The starting design was an 80-residue minibinder set against an alpha/beta fold hydrolase from Actinomycetes.

Target sequence: MATFVLVPGGWHGAWSFEQVVPLLGRAGHTVHALTLTGLRPDDDEATVAAANLDTHADDVLRLLDEARLTGVTLVGHSYGGMVITVAADRARGRVARLVHLDAYVPRDGDSCWSSTSEEYRQAFLSGAAGTGYSVLPPAGGDPRRRPHPLASLVQTARLTGVVDEVPQREFVY

Starting binder sequence: MREIRVLDKDGKVVRVFEIYSKNGKKSIKLSLGQLLYILFYLLEKTEGVEDPEEVERIAEKAAKELSEEFKDVQILKLVR

This is the structural model for those sequences.
């Protein structure tokens, strides 16, 4: 039995894990799927404009604090790899396992912007043309996707090396 | 067949799972949630097991248990 904390990729929320939550729960696990600040349906434009990578790492840390979670398996998909790395670096030993599911693995000073492909950088630019502070999702996906806070994609990860002390770390692709 | 590779923090491959389509189909359409569930179920059941034959037996048993949940997925096994 493990405690899972699931962090979605760009434009997505906790709903992206809706199929896995009951399966893991039936297997005896506790599961927390997050919707990050700036991606919640009722977040206002000021919240979206202000949300950066530190904001999203703090969403994870706040969950760990408020639910008194330790020994967690922290899972990030895609963009969520940025978030889980920063959060685990600051989690003070509460993360037992860190899982990058087809996700970013930043070093100190990396951002999603610096780490992604030229194709995705162009998509970020064109997707941000409307507001200047959020990136529209690519066409043709799930309608529950929401504009992604631009600041979270460009802020660099600031790591102390504590994340390297997580006992178990997997990269899955 | 879908192959899932799990690497440790040194970049070393520590597990490889093969997921076969039911009835020999060439592609498997799994949601992220289904992939996550299968992955962690198998990793948990094979944790600490070093004997490749024992890992395979555990994976086969797990695949039978999972077949009711994943109608398009037939067999899971560890490839070393």
């Amino acid at each position: 039995m493990a405690t899972f904390v699931l962090v979605p990729g760009g434009w997505h929320g906790a709903w992206s894990f809706e199929q896995v939550v009951p399966l893991l729960g039936r297997a005896g696990h506790t599961v927390h799927a997050l919707t990050l600040t700036g991606l919640r349906p009722d977040d206002d434009e000021a919240t979206v404009a202000a949300a950066n990578l530190d904001t999203h790492a703090d969403d994870v840390l706040r969950l760990l604090d408020e639910a008194r979670l330790t020994g967690v398996t922290l899972v990030g998909h895609s963009y969520g790899g940025m978030v889980i790395t920063v959060a685990a670096d600051r989690a003070r030993g509460r993360v037992a396992r860190l899982v990058h599911l087809d996700a970013y693995v930043p070093r100190d000073g990396d951002s999603c912007w610096s780490s992604t492909s030229e194709e995705y950088r162009q998509a970020f630019l064109s997707g941000a043309a409307g507001t200047g502070y959020s990136v529209l999702p690519p066409a043709g996906g799930d309608p529950r996707r929401r504009p992604h806070p631009l600041a979270s994609l460009v802020q660099t990860a600031r790591l102390t090396g504590v994340v390297d002390e997580v006992p178990q770390r997997e990269f899955v692709y | 067949m879908r192959e899932i590779r799990v690497l440790d923090k040194d970049g070393k491959v520590v597990r490889v799972f093969e997921i076969y389509s039911k009835n020999g189909k060439k592609s498997i359409k799994l949601s992220l949630g289904q992939l996550l569930y299968i992955l962690f179920y198998l990793l948990e059941k094979t944790e600490g097991v070093e004997d490749p034959e024992e890992v395979e037996r555990i994976a086969e048993k797990a695949a039978k248990e999972l077949s009711e949940e994943f109608k398009d997925v037939q067999i899971l096994k560890l490839v070393r």

The binder's first strand paired with a target strand, Arg5, Leu7 and Lys9 making backbone hydrogen bonds to target Tyr173, Phe171 and Arg169, respectively. Its first helix laid Leu32, Leu36, Tyr37 and Phe40 against a largely hydrophobic target surface that included Phe4, Phe17, Leu23, Val75 and Leu101. All structures and binding effects here were computed and would need confirming by experiment.

The first design put aspartate in place of Glu3, alanine in place of Leu7, valine in place of Lys9 and asparagine in place of Leu43. Predicted affinity showed a loss. No reliable pose emerged. Alanine may have given up leucine's nonpolar contact with target Phe171 and Tyr173, but the substitutions could not be judged separately. The starting design remained the incumbent, the best so far.

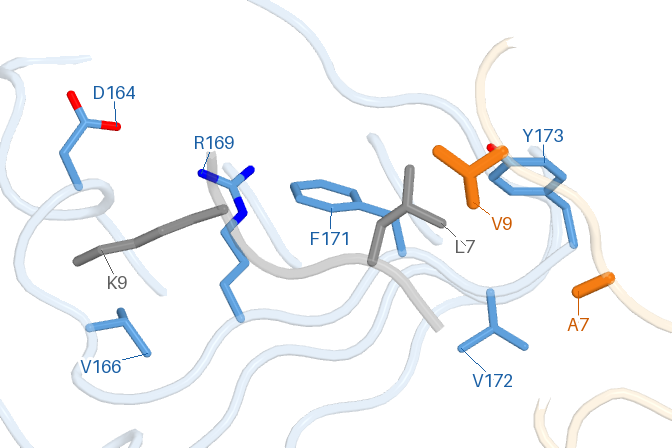
Valine for Lys9 and alanine for Leu7, overlaid on the earlier pose near target Arg169, Phe171 and Tyr173, with old side chains gray, new ones orange and target residues blue. Each close-up shows one of several predicted models, with close polar atoms joined by dashes; the text counts only contacts that most of the models share.

With lysine in place of Leu7 and alanine in place of Leu32, predicted binding improved greatly over the incumbent. Lys7 kept the backbone bond and lay against target Phe171 and Tyr173, as its long aliphatic stem allows. Ala32 still met target Phe17 and His77 but no longer Leu101. Binder Lys9 gained a hydrogen bond to the target's Val166 backbone, and Tyr37 reached target Val20. A smaller residue 32 may have let the helix settle better. Both substitutions were carried forward.

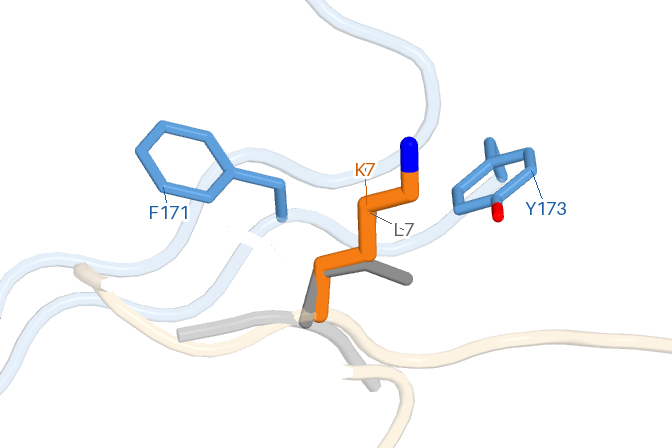
Lysine for Leu7, beside target Phe171 and Tyr173.

Lysine in place of Asp8 and methionine in place of Ala32 appeared strongly unfavorable to modelled binding. The complex could not be placed with confidence. Methionine may have crowded target Phe17 and His77, while the charge reversal in the binder's loop put a positive group near target Arg169. Neither was kept.

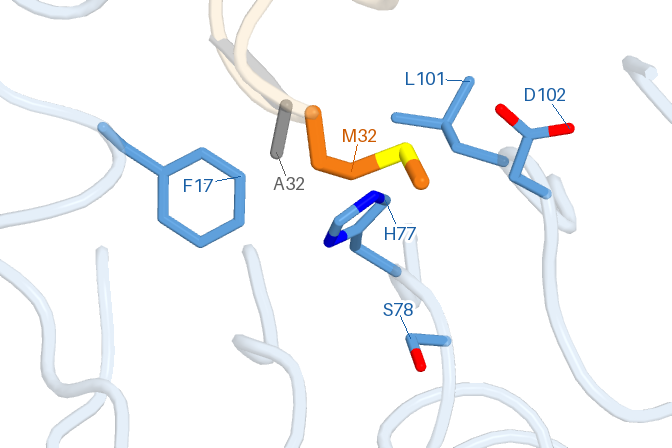
Methionine for Ala32, overlaid on the earlier pose near target Phe17, His77 and Leu101.

Against the target, methionine in place of Phe40 and leucine in place of Val55 made for a better predicted binder. Met40 retained target Phe4 and Arg97 but let go of Thr73 and Val99, and binder Phe70 came to rest on target Gln19. Position 55, in the second helix, had no lasting target contact either way. Flexible methionine perhaps fitted more easily than a rigid ring, though the contacts did not clearly explain the gain. This became the incumbent.

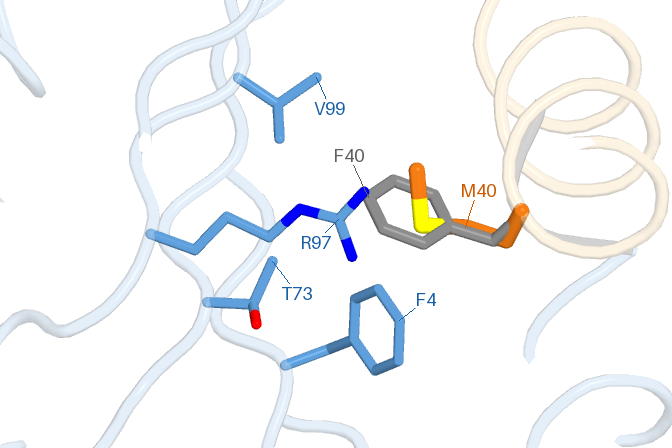
Methionine for Phe40, with target Phe4, Thr73, Arg97 and Val99.

When the binder carried tyrosine in place of Arg2, serine in place of Glu3, valine in place of Lys7 and isoleucine in place of Leu36, its expected affinity fell sharply. Ile36 touched more of the target, adding Phe17, Val20 and Leu24, but the pose moved and the strand pairing slipped. Residue 7 now bonded to target Arg169 instead of Phe171, and Arg5 to Phe171 instead of the Tyr173 backbone. Residue 2 also lost its salt bridge to target Asp102. The extra helix contacts apparently could not compensate, and the incumbent stood.

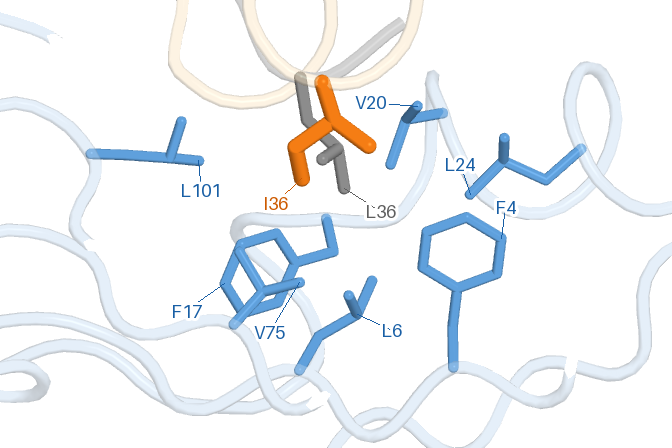
Isoleucine for Leu36, among target Leu6, Phe17, Val20, Leu24, Val75 and Leu101.

Aspartate in place of Glu3 with methionine in place of Asp8 gave a large loss in predicted affinity. Both positions only grazed the target before and after. Elsewhere, binder Val6 lost target Val172, Lys9 lost its bond to the Asp164 backbone, and Tyr37 lost Leu24. The effect seemed indirect, perhaps through the shape of the binder's strand and loop. The pair was dropped.

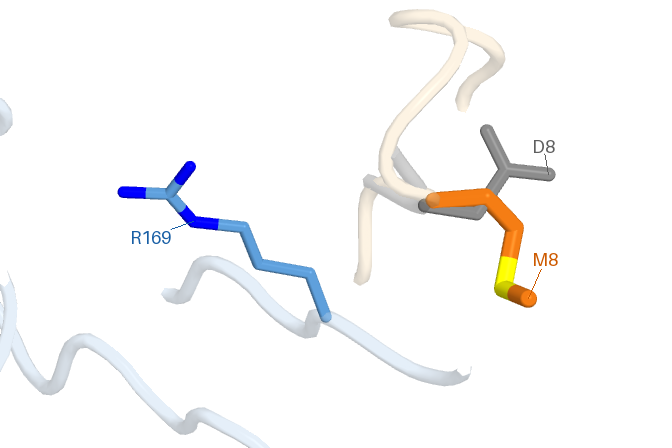
Methionine for Asp8, near target Arg169.

For tryptophan in place of Val13, leucine in place of Gly33, valine in place of Tyr37 and threonine in place of Phe70, computed binding deteriorated greatly. No dependable pose was found. Gly33 had sat near target Ser16, Phe17 and Val20, where leucine might not fit. Tyr37 had covered target Val20, Leu23 and Leu24, and Phe70 had covered Gln19 and Leu23, so smaller replacements plausibly left that helix exposed. None was retained.

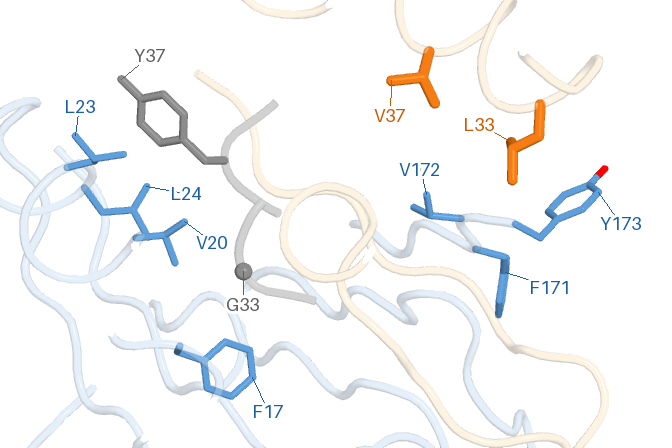
Valine for Tyr37 and leucine for Gly33, overlaid on the earlier pose near target Phe17, Val20, Leu23 and Leu24.

It seemed that methionine in place of Leu39, lysine in place of Glu47, lysine in place of Glu69 and proline in place of Lys71 together favored predicted binding. Residue 39 stayed against target Val172 and residue 69 against Leu23, while loop positions 47 and 71 made no persistent target contact. Binder Lys9 newly leaned on target Arg169. These small differences did not reveal which substitution mattered. All four entered the incumbent.

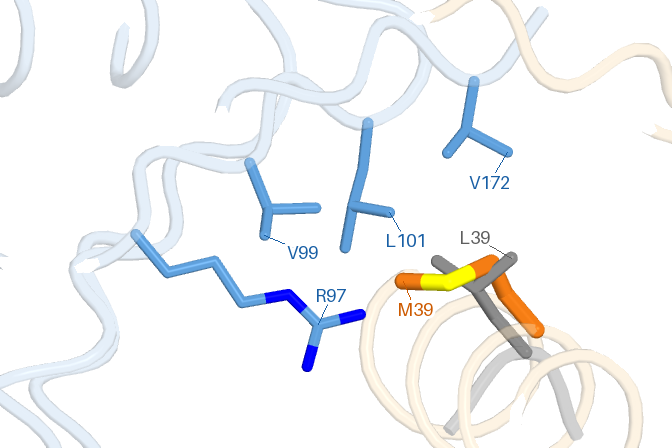
Methionine for Leu39, with target Arg97, Val99, Leu101 and Val172.

Methionine in place of Lys7 and tyrosine in place of Phe70 made for a worse binder in the prediction. Met7 reproduced lysine's contacts with target Phe171 and Tyr173. Tyr70, however, left target Gln19 and only brushed Leu23, and binder Gln34 lost its hydrogen bond to Gln19. This suggested that the added hydroxyl sat poorly there, although it was not tested alone. The incumbent was unchanged.

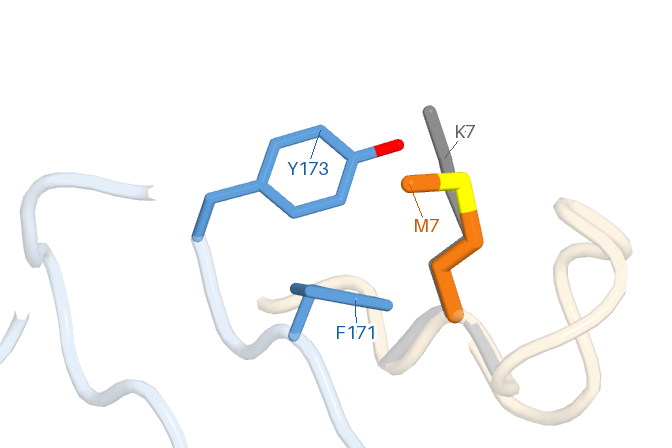
Methionine for Lys7, beside target Phe171 and Tyr173.

Once the binder carried isoleucine in place of Val6 and leucine in place of Lys7, its predicted affinity rose. Ile6 kept target Val172 but not Glu170, and the restored Leu7 held the same partners as lysine. The pose shifted, bringing binder Leu36 against target Ser16, Phe17 and His77. Meanwhile, binder Arg2, Ala32 and Gln34 lost contact with target Asp102, His77 and Gln19, respectively. Better seating of Leu36 may have outweighed those losses. Both substitutions were adopted.

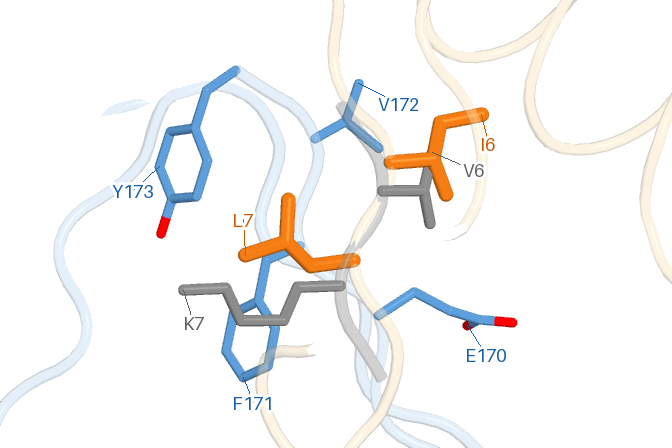
Leucine for Lys7 and isoleucine for Val6, along target Glu170, Phe171, Val172 and Tyr173.

Lysine in place of Arg5 with leucine in place of Phe70 brought a large loss in computed affinity. Lys5 preserved the backbone bond to target Tyr173, and residue 70 traded a glancing contact with target Gln19 for one with Leu23. The binder shifted, however, and Leu36 left target Ser16, Phe17 and His77 for Leu6, which may explain the drop. The design was set aside.

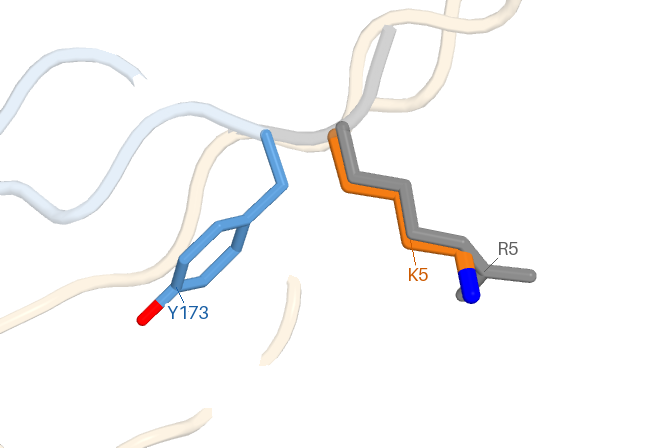
Lysine for Arg5, beside target Tyr173.

With phenylalanine in place of Arg2 and isoleucine in place of Tyr37, modelled binding deteriorated severely. The pose was too uncertain to read. Arg2 had only skimmed target Asp102 and Tyr173, whereas Tyr37 had rested on target Gln19 and Leu23. Shorter, beta-branched isoleucine might match neither tyrosine's reach nor its fit in a helix. The incumbent stayed.

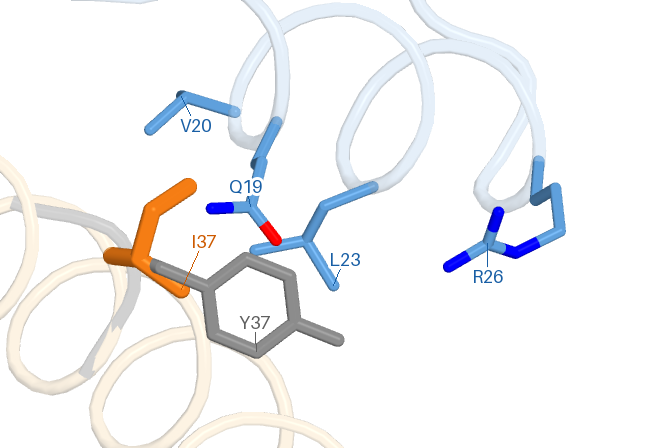
Isoleucine for Tyr37, overlaid on the earlier pose near target Gln19, Val20, Leu23 and Arg26.

Asparagine in place of Glu3 and phenylalanine in place of Leu43 appeared highly unfavorable to predicted binding. Residue 3 remained peripheral. Leu43 had nestled among target Val99, Glu170 and Val172, but the ring kept only Glu170, suggesting that it was too bulky for the groove. Binder Arg2 regained its salt bridge to target Asp102, yet Leu36 lost target Ser16, Phe17 and His77. Neither substitution was kept.

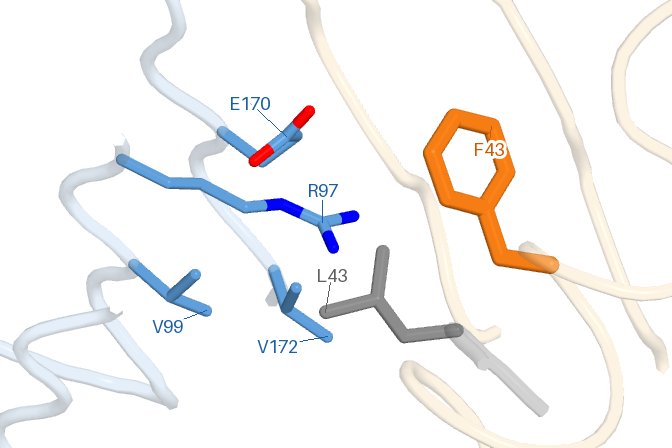
Phenylalanine for Leu43, with target Arg97, Val99, Glu170 and Val172.

Leucine in place of Lys9 and glutamine in place of Glu44 made for a far worse predicted binder. Leu9 still paired with target Arg169 but, lacking an amino group on its side chain, lost the hydrogen bonds to the target backbone at Asp164 and Val166. Neutral Gln44 gave up the salt bridge to target Arg97 and the contact with Phe4. Both charges may have served as anchors, since the pose moved and binder Leu36 again lost its seat. The incumbent held.

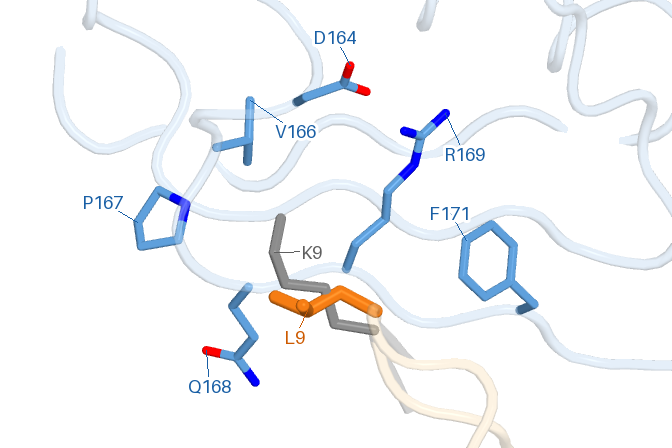
Leucine for Lys9, near target Asp164, Val166 and Arg169.

When the binder carried phenylalanine in place of Arg5 and lysine in place of Leu7, its expected affinity fell steeply. Both kept their backbone bonds, Phe5 lay against target Tyr173, and Lys7 added a hydrogen bond to it. Nevertheless, the pose shifted and binder Leu36 parted from target Ser16, Phe17 and His77. Lysine had been tolerated here earlier, so the cause may have been Phe5 or the changed surroundings. The pair was not kept.

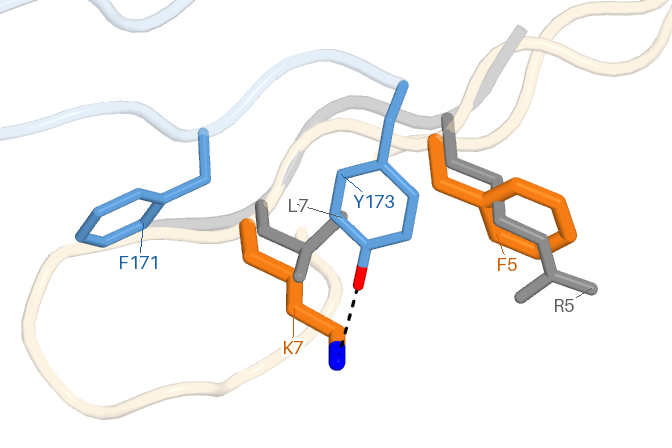
Lysine for Leu7 and phenylalanine for Arg5, beside target Phe171 and Tyr173.

The best design overall was the one that introduced Ile6 and restored Leu7. It also carried Ala32, Met39, Met40, Lys47, Leu55, Lys69 and Pro71, had a confidently modelled interface, and was predicted to bind far better than the start.

Final binder sequence: MREIRILDKDGKVVRVFEIYSKNGKKSIKLSAGQLLYIMMYLLEKTKGVEDPEELERIAEKAAKELSEKFPDVQILKLVR

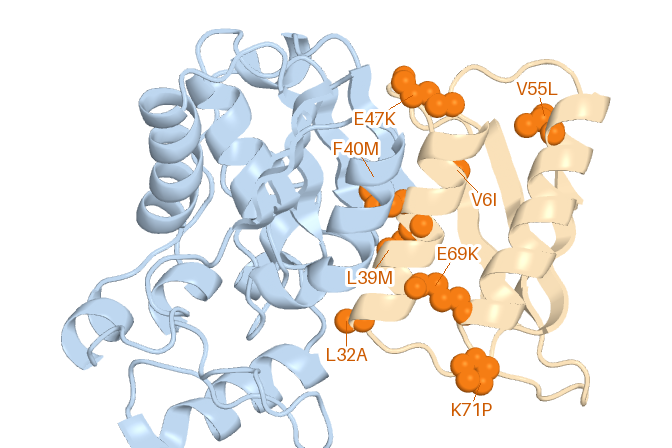
The final complex, with the target pale blue, the binder pale orange and side chains that differ from the start as orange spheres.

The predictions favored a binder strand paired in register with target Arg169, Phe171 and Tyr173. Along it, they favored arginine at binder position 5, isoleucine at 6 against target Val172, leucine at 7 against the aromatic rings, and lysine at 9 reaching the backbone of target Asp164 and Val166.

On the binder's helix, they favored small residues at 32 and 33, Leu36 seated against target Phe17, His77 and Leu101, and Tyr37 over target Gln19 and Leu23. Flexible methionines at 39 and 40 covered the hydrophobic surface around target Leu101, with Leu43 against target Val99 and Val172. At the rim, binder Glu44 paired with target Arg97, and in the final pose binder Lys47 paired with target Glu170 despite lying near the like-charged Arg97.

The changes to avoid, each seen only alongside others, were added bulk at binder positions 32, 33 and 43, beta-branched residues at 37, loss of the charges at 9 and 44, and replacement of Glu3, Arg5, Asp8 or Phe70. New local contacts did not rescue predicted binding when the strand slipped or Leu36 was unseated.